The starting design is a nanobody of 121 residues, and its target is a BppU N-terminal domain-containing protein from Sphingobium jiangsuense.

Target sequence: MRTERMDIRVYRNADYCEDWQLNDNIGAPIDLTGCTLDLKIRANAGQGSIVAAATIDLHDPENGIFTVTIDGASLSSVAGAGEIIRLAYDLRVTYPDGIQAIPVAGHIILTPGVTY

Starting nanobody: QVQLQESGGGVVGPGGSLRLACAFSGRTAKSFTIAWFRQTPGEERDFVAAISGSGLITSYGDFVEGRFTITRDNAKNTVNLQMNFLKPEDTADYYCAAARYVYIGLGFDYWGQGTQVTVSS

Computed backbone of the complex, before any changes:
């Protein structure tokens, strides 16, 4: 499975929430039945403490469809509130047989808000 | 039920710019991911760019190299592709496509009819 590179813009004063679908390299939805999905956010890939984790609702596993939610409040401790901050993230899928894959990786582009 | 119509194609010299628009309509189309693909005769479609329904996720094909920008205006029901520093190899039919989800991998459910971009020396 090829890792896709996607950056997600998240405002400090708002939540990110969208439905995602995993497909294979020929466009067929991937059956995620019995899988565990994790999305963690760190200051740098492979280093440091977990800054936050997304909430993932695998509500249609047979069609590879799930909701990814990143609460703005979970990122409130990140320094540099007036700056655009890049945080590393990836999505890890753990299959029922224990094999793990990273279908998506990239950065959270943490963007200052105005209304707070 | 999503309907898509491309516009803004044309002929331009190398180094020039064009702005493509994808007009979308239909129930819940504002929540859909909109993408641009391009195709030259005899070849498979190449991914150009995508923008999620929220506008918070954008992605680009490697060949774009920072030259194109995808934006979304849900008030006008459009997605735009600003294409700068155009090269002859950018000559293709450009198609917009729509999917209900943030798509990882390939697979879009709705397609427009296409608009031709020609970059001639």
């Amino acid at each position: 499975m090829r890792t896709e590179r996607m950056d997600i813009r998240v405002y400090r004063n708002a939540d990110y929430c969208e439905d995602w679908q995993l497909n294979d390299n020929i466009g067929a939805p991937i059956d995620l039945t019995g899988c565990t999905l994790d999305l963690k956010i760190r200051a740098n890939a492979g280093q440091g403490s977990i800054v936050a984790a997304a909430t993932i609702d695998l509500h249609d596993p047979e069609n590879g469809i799930f909701t990814v939610t990143i609460d703005g409040a979970s990122l409130s401790s990140v320094a540099g509130a007036g700056e655009i901050i890049r945080l590393a993230y990836d999505l890890r899928v753990t299959y029922p047989d224990g094999i793990q894959a990273i279908p998506v990786a990239g950065h959270i582009i943490l963007t200052p808000g105005v209304t707070y | 039920q999503v309907q898509l119509q491309e516009s803004g194609g044309g002929v331009v010299g190398p180094g020039g710019s064009l702005r493509l628009a994808c007009a979308f309509s239909g129930r819940t189309a504002k929540s859909f991911t909109i993408a641009w693909f391009r195709q030259t005769p005899g070849e498979e479609r190449d991914f150009v760019a995508a923008i999620s329904g929220s506008g918070l996720i954008t992605s680009y094909g490697d060949f774009v190299e920072g030259r194109f920008t995808i934006t979304r205006d849900n008030a006008k029901n459009t997605v735009n592709l600003q294409m700068n520093f155009l090269k002859p190899e950018d000559t293709a039919d450009y198609y917009c496509a729509a999917a209900r989800y943030v798509y990882i991998g390939l697979g879009f459910d709705y397609w427009g009819q296409g608009t031709q971009v020609t970059v001639s020396s």

Residues are numbered sequentially along each chain, not by an antibody scheme. Every structure and binding outcome here is computed, not measured.

The binder sits against the target's strands using two loops. In CDR2, S52 and S54 hydrogen-bond to target E18, L56 pairs its backbone with target R9, and I57 rests on target M6, I8, Y16 and W20. In CDR3, residues Y101 to I104 run alongside target D19 to N23, with V102 and I104 forming backbone hydrogen bonds like those between the strands of a sheet.

Each mutant is compared with the parent sequence, meaning the best design up to that point.

## G55F and L56I

Compared with the parent sequence, the binder carrying G55F and L56I shows a large loss of predicted affinity. In CDR2, G55 only grazes target R9, while L56 pairs with its backbone and lies against target R9, Y11 and Y16. The mutant has no reliable modelled placement, so its contacts cannot explain the loss. Both replacements restrict backbone freedom, and either might distort the loop.

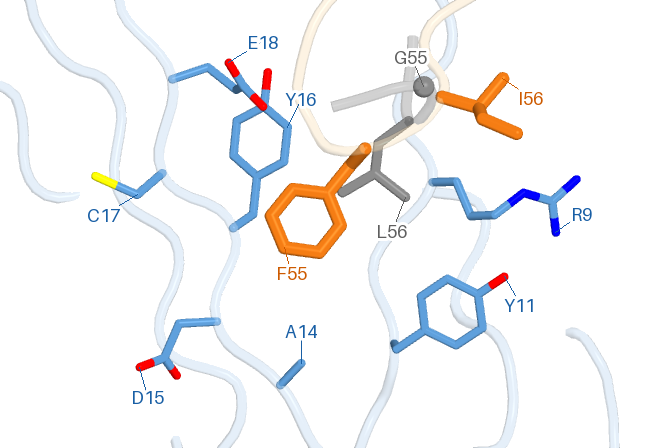
G55F and L56I near target R9, Y11 and Y16, with old side chains gray, new ones orange and target residues blue. These views use one predicted model apiece and draw its polar contacts as dashes; the description keeps to bonds found in a majority of the models.

## Y103Q

The predicted effect of Y103Q is that binding gets much stronger. In CDR3, Y103 lies against target Q21 and N23 but hydrogen-bonds only to Q21. Glutamine bonds to both. Its flexible amide can donate and accept hydrogen bonds, which probably suits these two target amides better than an aromatic ring does. This mutant becomes the parent sequence.

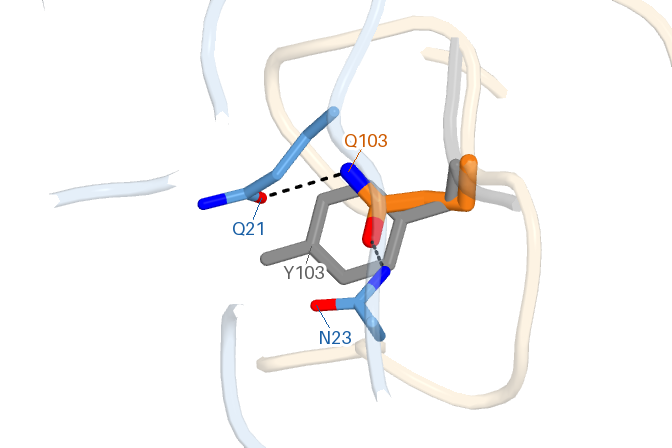
Y103Q beside target Q21 and N23.

## G55Q and Q103E

If G55Q and Q103E are introduced, binding is expected to weaken. Q55 finds no lasting partner. E103 keeps the hydrogen bond to target N23 but merely touches Q21, perhaps because a carboxylate cannot donate. Binder S54 also loses its backbone bond to target E18, so either loop could be responsible. Neither replacement is kept.

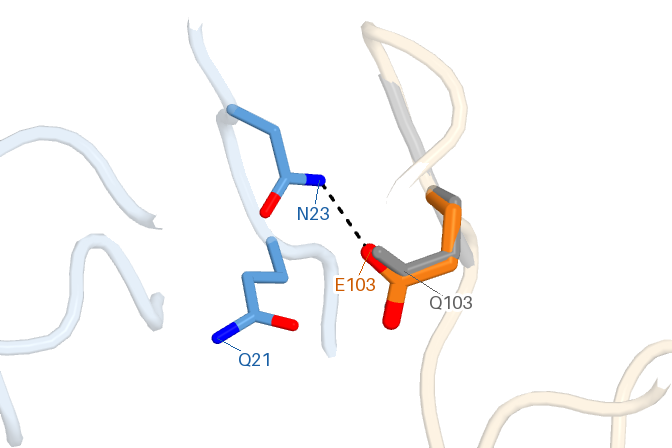
Q103E beside target Q21 and N23.

## I57P and L106M

Applied together, I57P and L106M are predicted to be highly detrimental. Proline gives up the packing of I57 on target M6, I8, Y16 and W20, and neighbouring binder residues S54 and L56 lose backbone bonds to target E18 and R9. In CDR3, methionine stays as peripheral as the leucine it replaces. Disruption of CDR2 is the likelier cause, and the parent sequence stands.

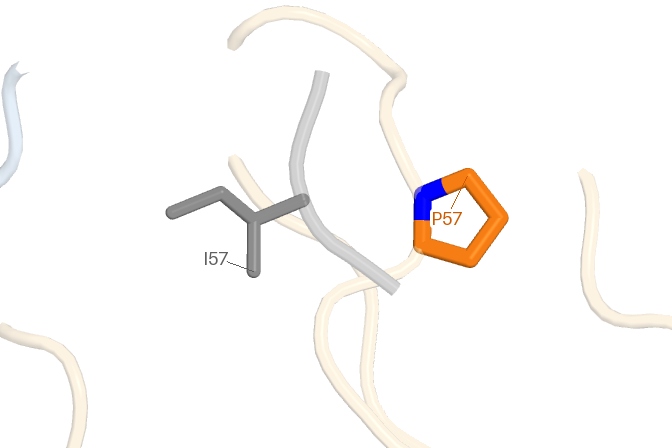
I57P, with the old binder laid onto the new pose and no target residue close enough to draw.

## Y101L and G107H

Per the model, Y101L with G107H greatly impairs recognition of the target. Y101 covers target D19, W20, Q21 and I65, whereas the smaller leucine misses W20. H107 turns a faint contact into packing on target N23 and G27, and bonds to the G27 backbone. These additions evidently fail to offset the losses, which include part of binder S54's hold on target E18. Both replacements are dropped.

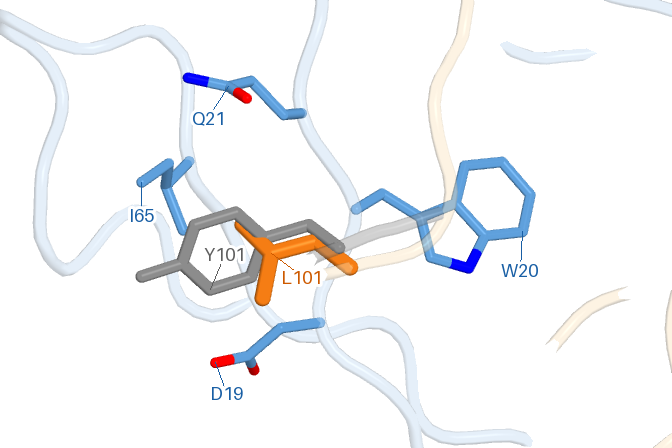
Y101L among target D19, W20, Q21 and I65.

## L56Y

With L56Y on the binder, predicted affinity decreases. Tyrosine preserves the backbone pairing with target R9 and the packing on Y11 and Y16, but no longer packs against R9. Leucine probably fits the nonpolar stem of that arginine better than a rigid ring does, and it is retained.

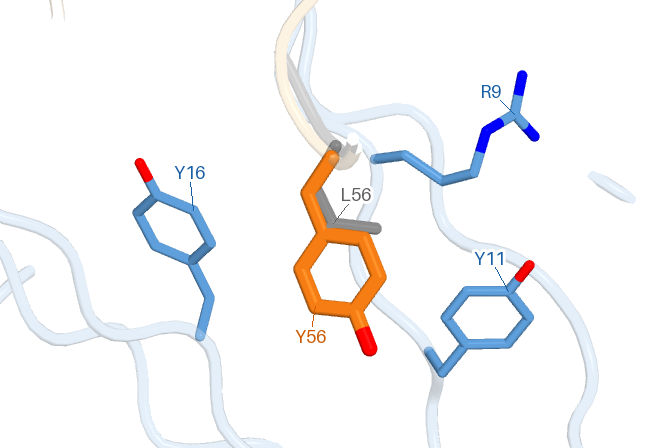
L56Y near target R9, Y11 and Y16.

## L106H and G107N

The binder carrying L106H and G107N shows a gain in predicted affinity. Position 106 remains marginal, brushing target E4 and G27. Where G107 scarcely reaches the target, asparagine hydrogen-bonds to Q21 and N23 and packs on N23 and G27. A second amide facing this polar patch is the plausible source of the gain, although it is not tested alone. Both replacements enter the parent sequence.

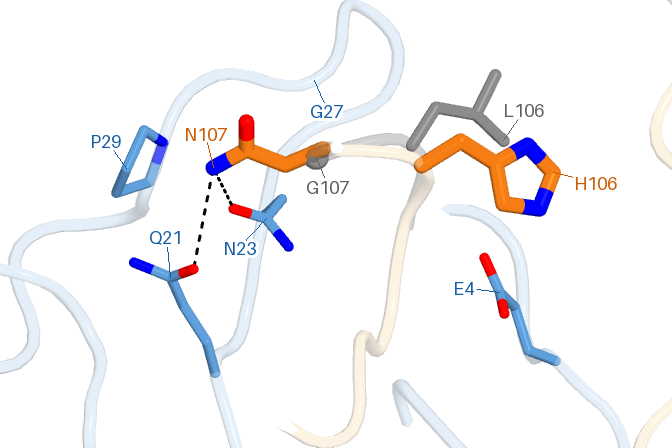
L106H and G107N near target E4, Q21, N23 and G27.

## I57P and T58Y

The expected effect of I57P with T58Y is weaker binding. Proline again leaves the hydrophobic patch, now resting on target R9. Y58 packs on target M6, and the backbone pairing with target D7 passes from binder position 58 to S59. Binder S54 and L56 lose backbone bonds as well, suggesting that CDR2 has slipped along the strand. The pair is discarded.

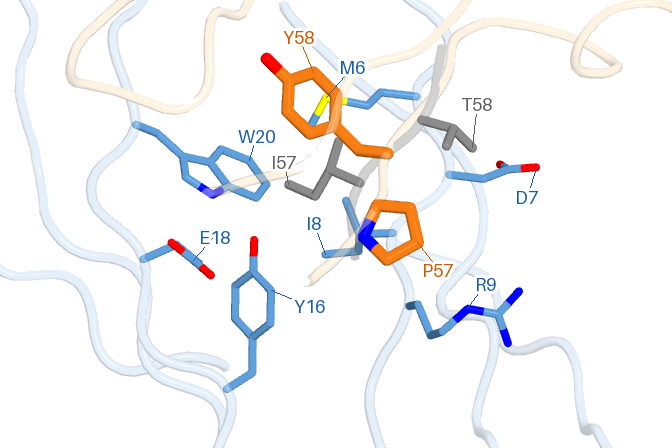
I57P and T58Y near target M6, D7, I8 and R9.

## I104G

If I104G is introduced, binding is predicted to stay about the same. Glycine gives up packing on target W20, L22, P103 and V104, yet keeps every backbone bond to Q21 and N23. Binder S59 and H106 gain hydrogen bonds to target R5 and E4, while N107 loses one to target Q21. The backbone seems to matter more here than the side chain, though the new bonds may compensate. The parent sequence keeps I104.

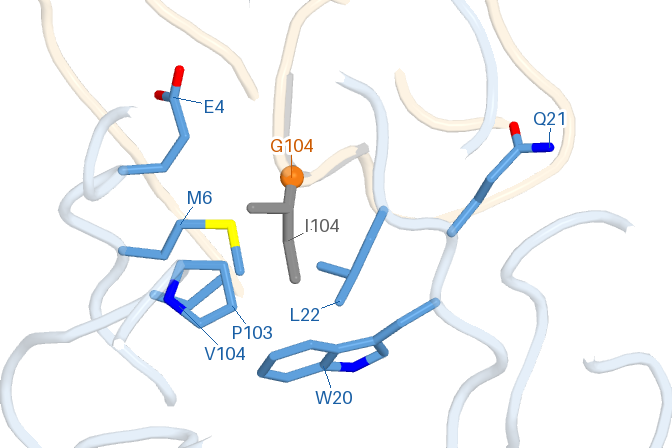
I104G near target W20, L22, P103 and V104.

## G53H

Applied to this binder, G53H is predicted to be detrimental. Histidine adds a hydrogen bond to target E18, which glycine only skims, but binder S54 loses its backbone bond and packing with the same glutamate. The new side chain appears to displace a better arrangement, so G53 stays.

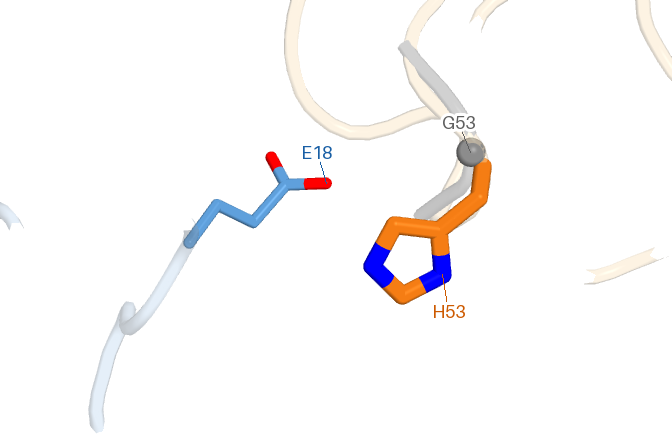
G53H beside target E18.

## Y101D and N107D

Per the model, Y101D with N107D severely impairs recognition. The binder adopts a different pose. D101 lacks the broad packing of tyrosine and lies near the like-charged target D7. D107 leaves target Q21 and N23 for a salt bridge with R9 and a hydrogen bond to Y11. Two added negative charges probably suit the original site poorly, and neither is kept.

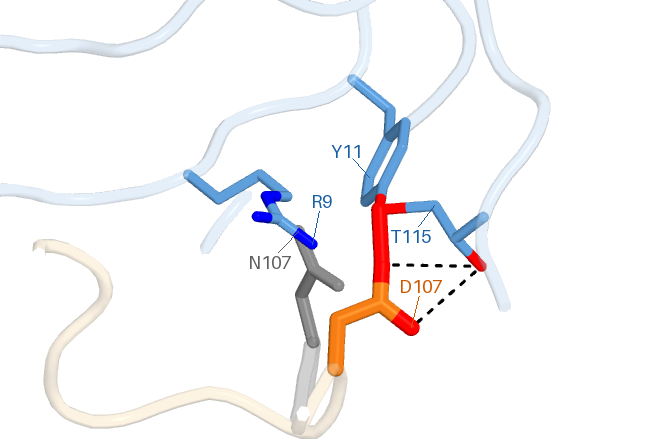
N107D near target R9 and Y11, with the old binder laid onto the new pose.

## G55D and I57R

With G55D and I57R, computed affinity falls sharply. D55 makes only glancing contact with target R9. R57 lies against target D7 and I8, abandoning M6, Y16 and W20, and binder S52 and S54 lose their hydrogen bonds to target E18. A long, charged side chain is probably ill suited to the hydrophobic patch, though D55 may contribute. The parent sequence is unchanged.

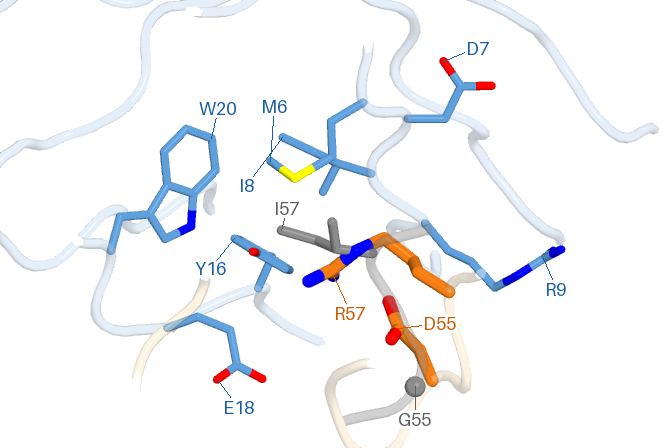
G55D and I57R near target D7, I8, R9 and E18.

## Y101F and Q103R

Relative to the parent sequence, the binder carrying Y101F and Q103R shows a loss of predicted affinity. Phenylalanine touches the same target residues as tyrosine, whereas arginine bonds to target Q21 but not N23. Binder N107 trades its bond with target Q21 for one with G27, and framework D62 loses a salt bridge to target R2. The contacts point toward R103 without proving it responsible, and both replacements are dropped.

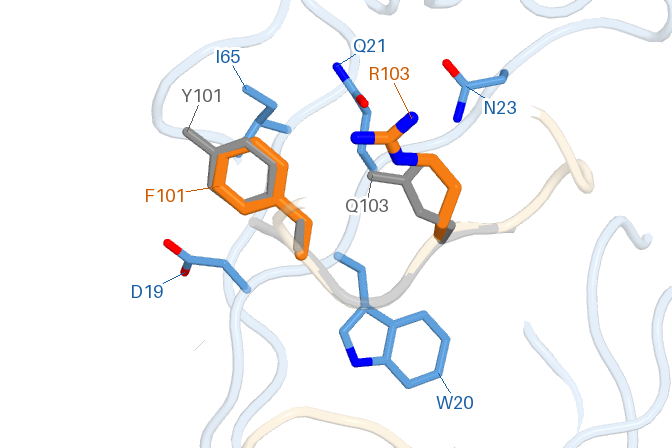
Y101F and Q103R near target W20, Q21, N23 and I65.

## S52L and I104H

The predicted effect of S52L with I104H is much weaker binding. The pose changes: L52, whose side chain cannot hydrogen-bond to target E18, rests on M6. H104 gives up its packing and its backbone pairing with target Q21 and N23, and bonds to E18 instead. With both loops altered, the cause cannot be assigned, and the pair is rejected.

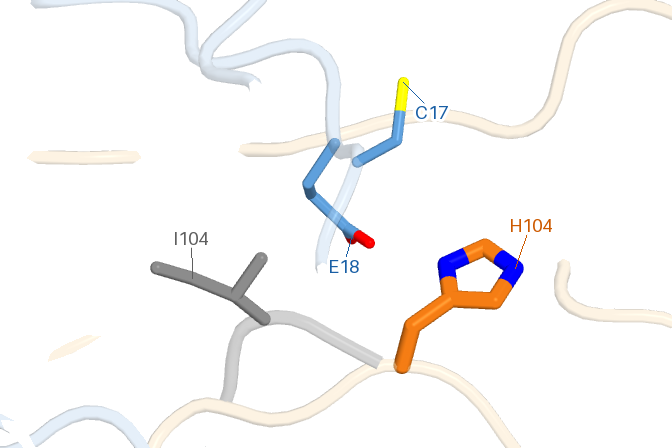
I104H near target C17 and E18, with the old binder laid onto the new pose.

## Q103Y and N107F

If Q103Y and N107F are introduced, binding is expected to weaken greatly. Y103 bonds only to target Q21, and F107 packs on target N23 and G27 without hydrogen bonding. Neither position now bonds to N23, and the salt bridge from binder D62 to target R2 disappears. As with Y103Q, the patch seems to favor amides over rings, and the parent sequence retains both amides.

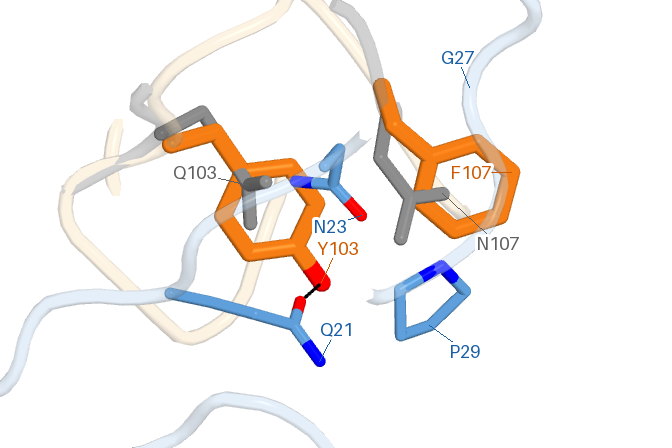
Q103Y and N107F near target Q21, N23 and G27.

## F32H and I57V

Applied together, F32H and I57V are predicted to be beneficial. Position 32, in CDR1, has no persistent target contact before or after. Valine keeps the packing on target M6, I8 and Y16 but no longer reaches W20. It preserves the branched, nonpolar character of isoleucine, yet the contacts do not explain the gain or show which replacement provides it. Both are carried forward.

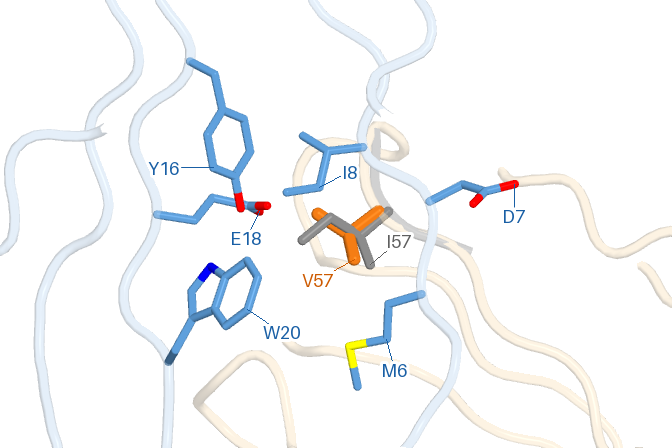
I57V near target M6, I8, Y16 and W20.

## H106Y

Per the model, H106Y leaves recognition of the target about the same. Like histidine, tyrosine only brushes target E4 and G27, and it adds a faint contact with R2. Binder S59 gains a bond to the backbone of target R5. Position 106 appears too peripheral to matter much, and H106 remains.

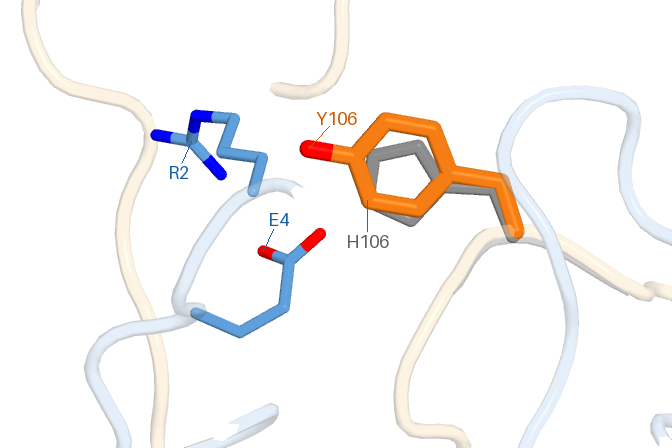
H106Y near target R2 and E4.

## S52K

With S52K on the binder, predicted affinity decreases greatly. Lysine might seem a natural partner for target E18, but it forms a salt bridge with E4 and packs on M6, forfeiting the serine's bond to E18. Binder S54 loses packing on target E18, and D62 loses its salt bridge to target R2. Lysine is probably too large for this position, so S52 is retained.

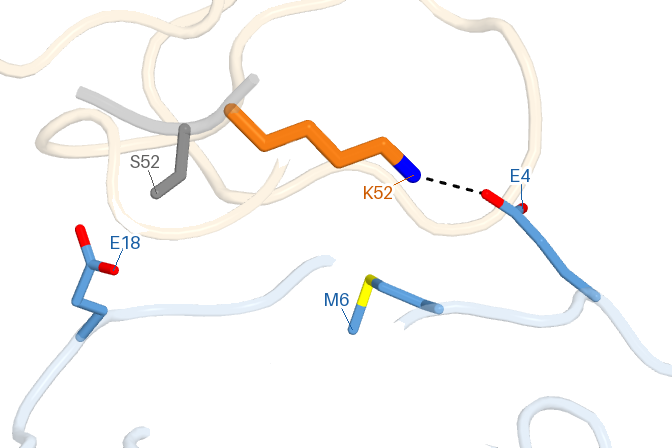
S52K near target E4, M6 and E18.

## The final design

The best design carries F32H, I57V, Y103Q, L106H and G107N. It is predicted to bind much more strongly than the starting nanobody, and its interface is modelled with confidence.

Final sequence: QVQLQESGGGVVGPGGSLRLACAFSGRTAKSHTIAWFRQTPGEERDFVAAISGSGLVTSYGDFVEGRFTITRDNAKNTVNLQMNFLKPEDTADYYCAAARYVQIGHNFDYWGQGTQVTVSS

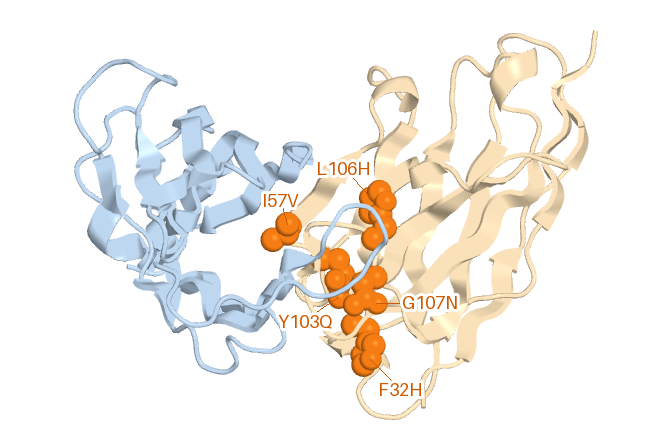
The final complex, with the target pale blue, the binder pale orange and side chains that differ from the start as orange spheres.

## What the target favors

The predictions favor a binder that pairs its backbone with two target strands: CDR2 positions 56 and 58 with target R9 and D7, and CDR3 positions 102 and 104 with target D19, Q21 and N23.

In CDR2, they favor small hydroxyl side chains at 52 and 54 for target E18, glycine at 53 and probably 55, and leucine at 56. Position 57 suits a branched hydrophobic residue against target M6, I8 and Y16. In CDR3, they favor tyrosine at 101, V102 packed against target W20, and neutral amides at 103 and 107 facing target Q21 and N23. Glutamine at 103 is the clearest single gain, while the side chains at 104 and 106 appear less critical.

The replacements to avoid are bulky ones at 52 and 53, proline or arginine at 57, and charged or aromatic ones at 103 and 107, though many are tested only in pairs. Above all, a new contact or salt bridge brings no predicted benefit in these mutants when it disturbs the hydrogen bonds around target E18.